The target is ubiquinone biosynthesis O-methyltransferase, a bacterial enzyme: MEFERIADIKRLNFIIKTLQQYLPQGAEVLDVGCGNGVISRSLGANGFNVKGIDISEKTIAKAKSLNTFSNVSFEVCSAEQLVASGKKYHAVICSEVLEHLNEPDKLLQTLHETIHDSGVLIVTVPNGNGPGSFL
The starting binder is a nanobody, numbered sequentially along its chain: QVQLVESGGGLVQAEGSLRLSCLVSGDLFDIAQLGWYRQAPGKQREFVARIFVLGNTDYADSVRGRFTISKDNSKKTLYLQMGSLQPEDTAVYYCRLRAYGDYWGQGTQVTVSS
Every structure and every binding effect described here is computed by a model; none is measured.

### D30E with N56L

The template is the starting nanobody. This mutant carries two mutations. D30->E is in CDR1, where the backbone of D30 hydrogen-bonds with the target's N13. N56->L is in CDR2, where N56 makes only slight contact with the target's Q20.

One would expect the D30E, N56L variant to bind the target far more weakly than the template does. The model finds no reliable placement for either new side chain, so there are no new contacts to compare. D30->E keeps the negative charge and adds length, while N56->L trades a polar side chain for a greasy one. The contacts do not say which change does the harm. The template stays as it is.

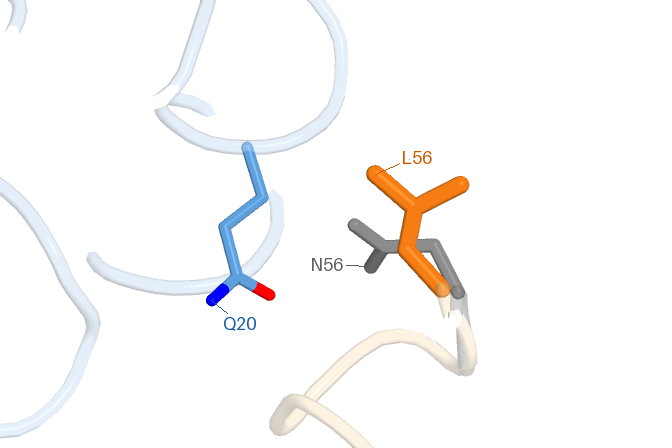
N56->L in the binder (old side chain gray, new one orange), laid onto the template's pose beside the target's Q20 (blue). The close-ups each come from a single predicted structure, whose polar contacts are dashed; the text goes by what most predictions agree on, which may be fewer bonds.

### D30F

The mutation D30->F returns to CDR1 and tests position 30 alone. In the template, D30 meets the target through its backbone, which hydrogen-bonds with N13; its acidic side chain has no listed contact of its own.

Per the model, binding after D30->F moves upward relative to the template. F30 keeps the backbone hydrogen bond to N13 and now also rests against the target's I9. A likely reason is that a hydrophobic ring suits a hydrophobic isoleucine better than a charged carboxylate does. The mutation is carried forward, and the template now has F30.

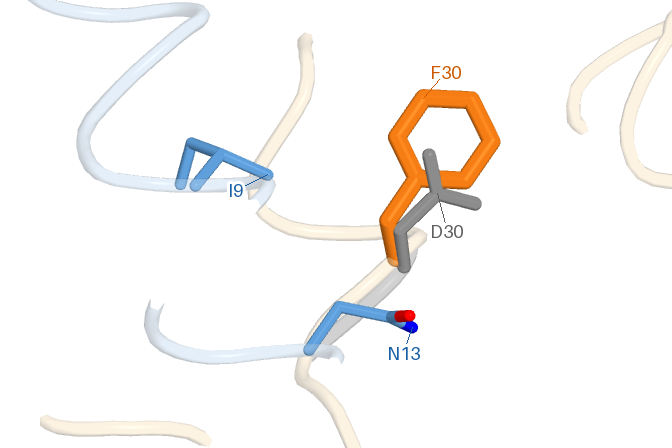
D30->F in the binder, with the target's I9 and N13.

### Q33L with A99S

Q33->L is in CDR1, where the side chain of Q33 hydrogen-bonds with the backbone of the target's A45. A99->S is in CDR3, where the small A99 lies lightly against the target's R41, S42, A45 and F69.

Following Q33->L and A99->S, the target is predicted to be bound worse than by the template. L33 has only light contact with A45 and N46, while S99 keeps the same light contacts that A99 had. The lost hydrogen bond is a plausible cause, since leucine's side chain cannot form one, but the two mutations are not separated here. Neither is kept.

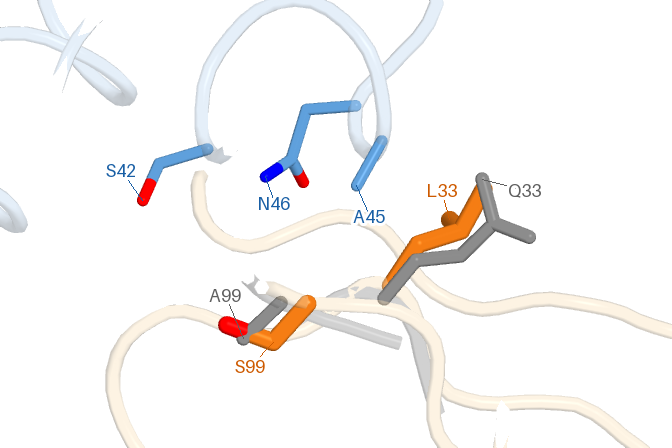
Q33->L and A99->S in the binder, with the target's S42, A45 and N46.

### I31M

I31 is at the centre of the CDR1 contact. Its side chain nestles among the target's I9, L12, N13 and I16, and its backbone hydrogen-bonds with N46. The mutation I31->M replaces a compact, branched side chain with a longer, unbranched one that is also hydrophobic.

One would expect the I31M variant to bind the target far more weakly than the template. The model no longer places residue 31 with any confidence. Because both side chains are hydrophobic, the difference probably lies in shape: the longer methionine may not fit where isoleucine does. I31 stays in the template.

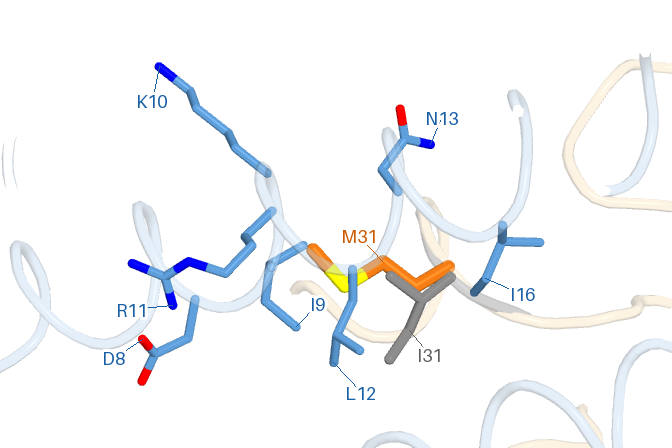
I31->M in the binder, laid onto the template's pose, with the target's D8, I9, K10, R11, L12, N13 and I16.

### L54N

L54 is in CDR2. Its backbone hydrogen-bonds with the target's Q20, and its side chain lies against Q20 and Q21. The mutation L54->N puts a polar amide in place of the hydrophobic side chain.

Per the model, binding after L54->N moves neither up nor down relative to the template. N54 keeps the backbone hydrogen bond and the contact with Q20, but loses the one with Q21. The neighbouring glutamines are themselves polar, which may be why a polar side chain is tolerated. With no predicted gain, the template keeps L54.

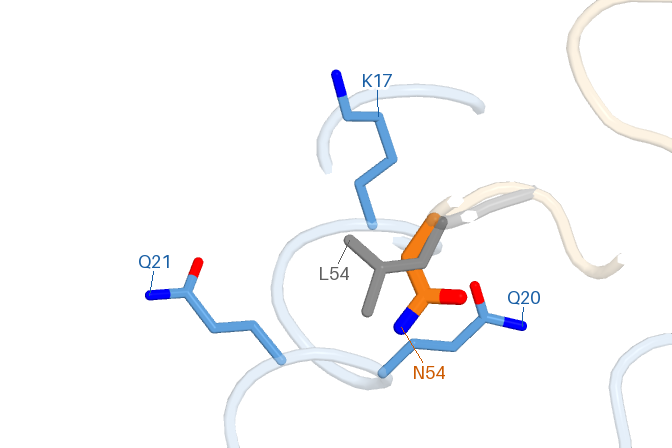
L54->N in the binder, with the target's K17, Q20 and Q21.

### D27A with L54V

D27->A is in CDR1, where D27 in the current template rests against the target's I9. L54->V is in CDR2, at the position that bonds through its backbone to Q20 and touches Q20 and Q21.

Following D27->A and L54->V, the target is predicted to be bound worse than by the template. A27 still touches I9. V54 keeps its backbone bond and its contact with Q20 but no longer reaches Q21. That loss alone seems an incomplete explanation, since L54->N gives up the same contact at no predicted cost. Losing the negative charge at position 27 may matter, but no mutant tests it alone. Both mutations are dropped.

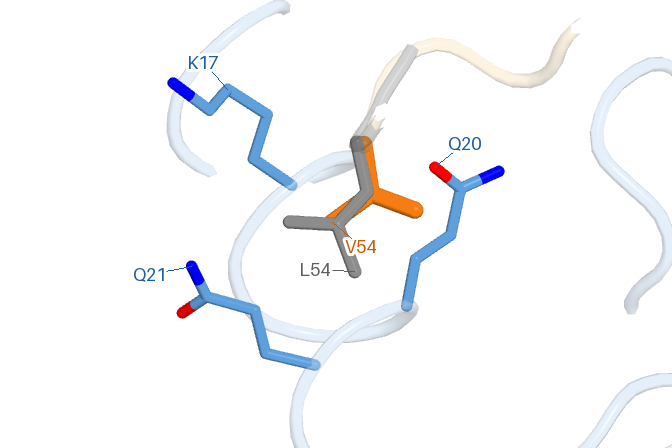
L54->V in the binder, with the target's K17, Q20 and Q21.

### R98F

R98 is in CDR3, where it makes slight contact with the target's A45 and F69. The mutation R98->F exchanges a long, flexible, positively charged side chain for a rigid aromatic ring.

One would expect the R98F variant to bind the target far more weakly than the template. The model gives no dependable position for F98. An aromatic neighbour such as F69 might seem to welcome another ring, but a rigid one may be hard to fit here. R98 remains in the template.

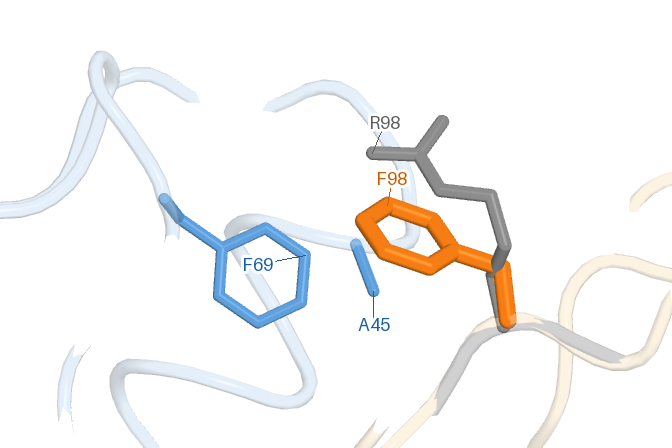
R98->F in the binder, laid onto the template's pose, with the target's A45 and F69.

### L28V with L54F

L28->V is in CDR1, where L28 just reaches the target's I9. L54->F is in CDR2 and places a larger, aromatic side chain beside Q20 and Q21.

Per the model, binding after L28->V and L54->F moves downward relative to the template. Yet V28 still grazes I9, F54 keeps every contact L54 had, and the backbone of the binder's Y100 gains a hydrogen bond to the target's S42. The contacts do not explain the loss, nor do they show which mutation causes it. The template is unchanged.

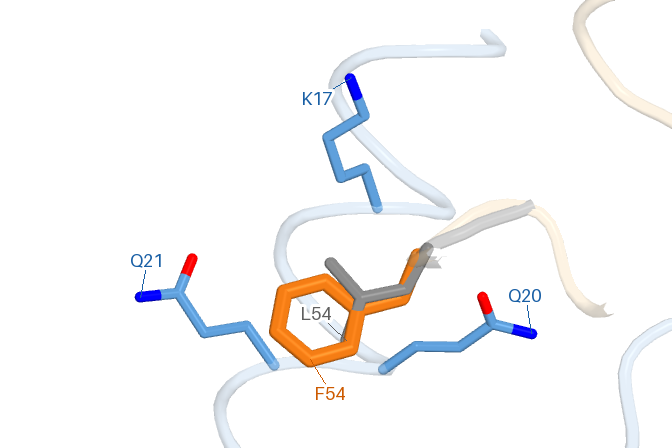
L54->F in the binder, with the target's K17, Q20 and Q21.

### F52W with R98M

F52->W is in CDR2, where F52 lies against the target's Q25. R98->M is in CDR3, at the position that lightly touches A45 and F69, and swaps a charged side chain for a flexible, hydrophobic one.

Following F52->W and R98->M, the target is predicted to be bound better than by the template. W52 keeps Q25 and adds contact with N46 and G47, while M98 settles more firmly against A45 and F69. The backbone of Q33 also gains a hydrogen bond to N46. The larger aromatic surface and the new hydrophobic contact could both help, but the mutant does not divide the credit. Both mutations enter the template.

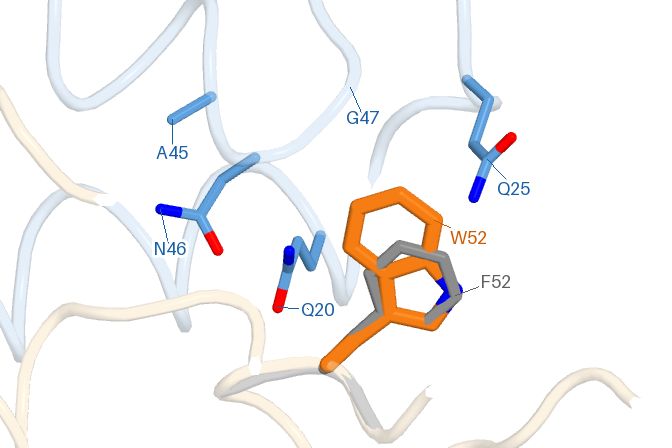
F52->W in the binder, with the target's Q20, Q25, A45, N46 and G47.

### L28I

The mutation L28->I moves a branch point within a side chain of the same size and hydrophobicity. In CDR1, L28 has only a light contact with the target's I9.

One would expect the L28I variant to bind the target more tightly than the template. I28 has the same light contact with I9, and elsewhere M98 loses its contact with A45. Nothing in these contacts accounts for the gain, so the result is best taken as a prediction without a visible cause. I28 is carried forward.

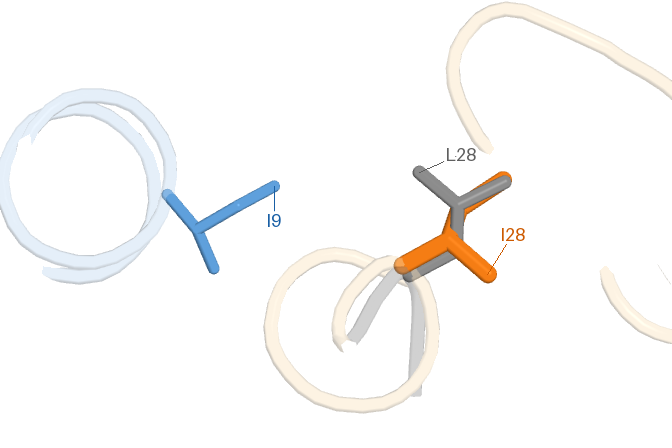
L28->I in the binder, with the target's I9.

### W52L

The mutation W52->L tests CDR2 position 52 alone. W52 lies across the target's Q25, N46 and G47; leucine is also hydrophobic, but smaller and not aromatic.

Per the model, binding after W52->L moves downward relative to the template. L52 loses all three of those contacts and touches Q20 instead. The smaller side chain probably cannot cover the same surface. W52 stays.

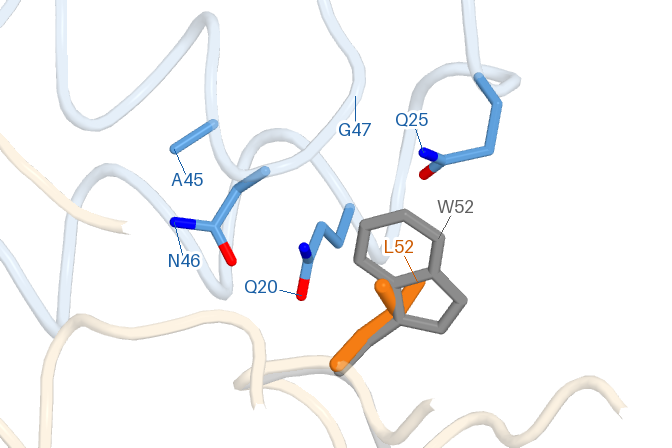
W52->L in the binder, with the target's Q20, Q25, A45, N46 and G47.

### I31V

The mutation I31->V trims the central CDR1 side chain slightly while keeping it branched and hydrophobic. I31 touches I9, L12, N13 and I16, and its backbone bonds to N46.

Following I31->V, the target is predicted to be bound as well as by the template. V31 retains every one of those contacts. Around it, M98 gains F69 and Y100 gains F3 and L12, while D27 loses I6. Valine's similar shape probably explains why it is accepted. As nothing is gained overall, I31 stays.

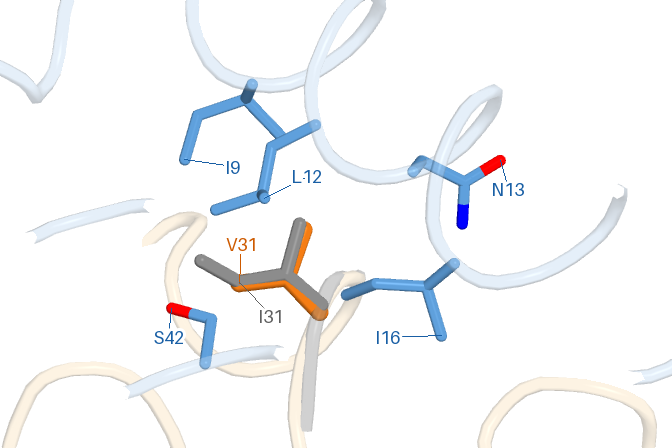
I31->V in the binder, with the target's I9, L12, N13, I16 and S42.

### A99T with Y103T

Both mutations are in CDR3. A99->T enlarges the small residue lying lightly against R41, S42, A45 and F69. Y103->T removes an aromatic ring that just touches the target's M1.

One would expect the A99T, Y103T variant to bind the target far more weakly than the template. Neither threonine is placed with confidence. Added bulk at position 99 is one possible cause, but the loss of the tyrosine cannot be excluded. Both mutations are left out.

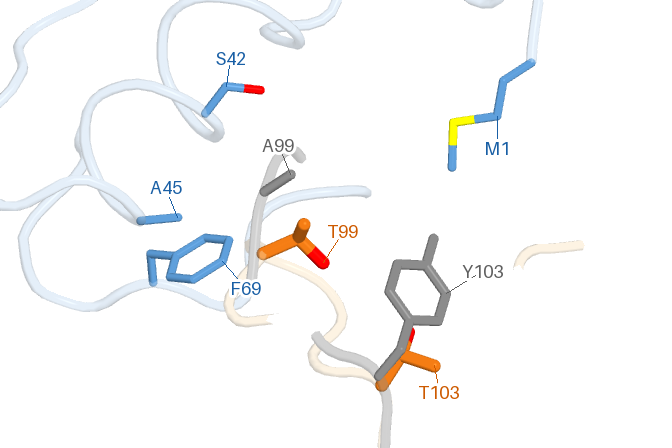
A99->T and Y103->T in the binder, laid onto the template's pose, with the target's M1, S42, A45 and F69.

### A99D

The mutation A99->D changes CDR3 position 99 alone, putting a larger, negatively charged side chain where alanine lightly touches R41, S42, A45 and F69.

Per the model, binding after A99->D moves steeply downward relative to the template. The model cannot settle on a position for D99. The target's R41 carries the opposite charge, yet its nearness does not rescue the mutant; perhaps there is too little room for the larger side chain. A99 stays.

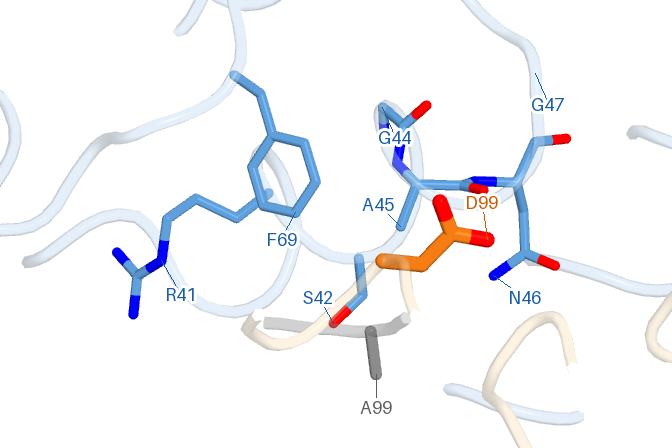
A99->D in the binder, laid onto the template's pose, with the target's R41, S42, G44, A45, N46, G47 and F69.

### F30S with W52F

F30->S is in CDR1, where F30 rests against I9 and its backbone bonds to N13. W52->F is in CDR2, where W52 covers Q25, N46 and G47.

Following F30->S and W52->F, the target is predicted to be bound worse than by the template. S30 keeps the backbone bond but loses I9; F52 keeps Q25 and N46 but loses G47. Reduced hydrophobic and aromatic contact is the likely reason, though the share of each mutation is unknown. The template stands.

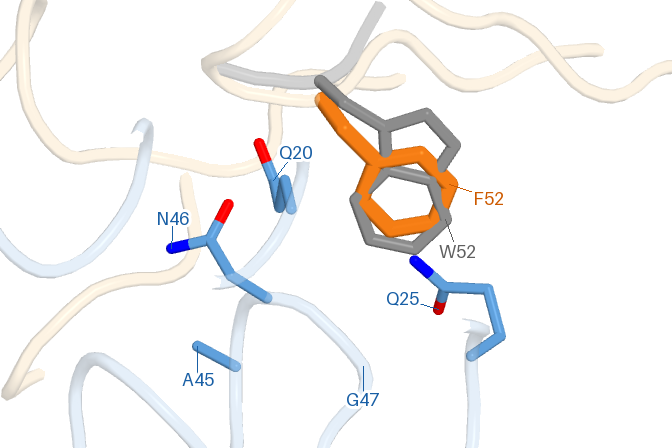
W52->F in the binder, with the target's Q20, Q25, A45, N46 and G47.

### The best design

The best design carries D30->F, F52->W, R98->M and L28->I, and is predicted to bind far better than the starting nanobody: QVQLVESGGGLVQAEGSLRLSCLVSGDIFFIAQLGWYRQAPGKQREFVARIWVLGNTDYADSVRGRFTISKDNSKKTLYLQMGSLQPEDTAVYYCRLMAYGDYWGQGTQVTVSS

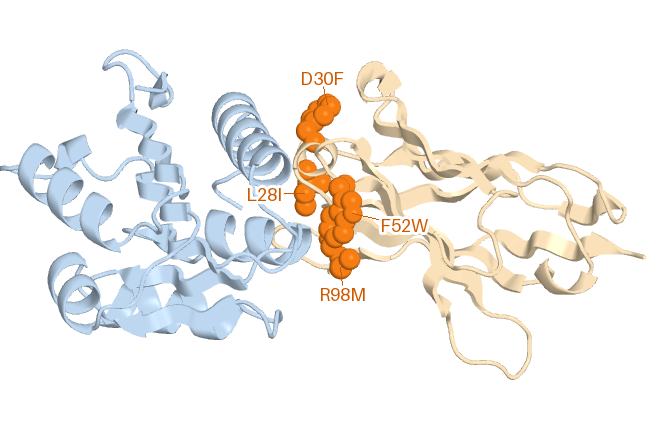
The whole complex, with the target in pale blue, the binder in pale orange, and the side chains that differ from the start as orange spheres.

### What this target wants from a binder

The predictions favor a hydrophobic CDR1 against the target's I9, L12, N13 and I16. Position 31 needs a compact, branched side chain: isoleucine and valine serve equally, methionine does not. Position 30 favors phenylalanine over aspartate, and position 28 favors isoleucine over leucine, for reasons the contacts leave open. Q33 is best kept for its side-chain bond to the backbone of A45, although its replacement was tested only alongside another mutation.

In CDR2, position 52 calls for a broad aromatic side chain over Q25, N46 and G47. Tryptophan is clearly favored over leucine, and probably over phenylalanine. Position 54 is more permissive, accepting asparagine as readily as leucine; its valine and phenylalanine variants remain unresolved.

In CDR3, position 99 is best left as alanine, and aspartate there is especially to be avoided. Position 98 disfavors phenylalanine, while methionine appears only in a successful pair. Y100, which touches M1, V38 and R41 and bonds through its backbone to R41 and S42, is never varied, so keeping it is prudent rather than proven.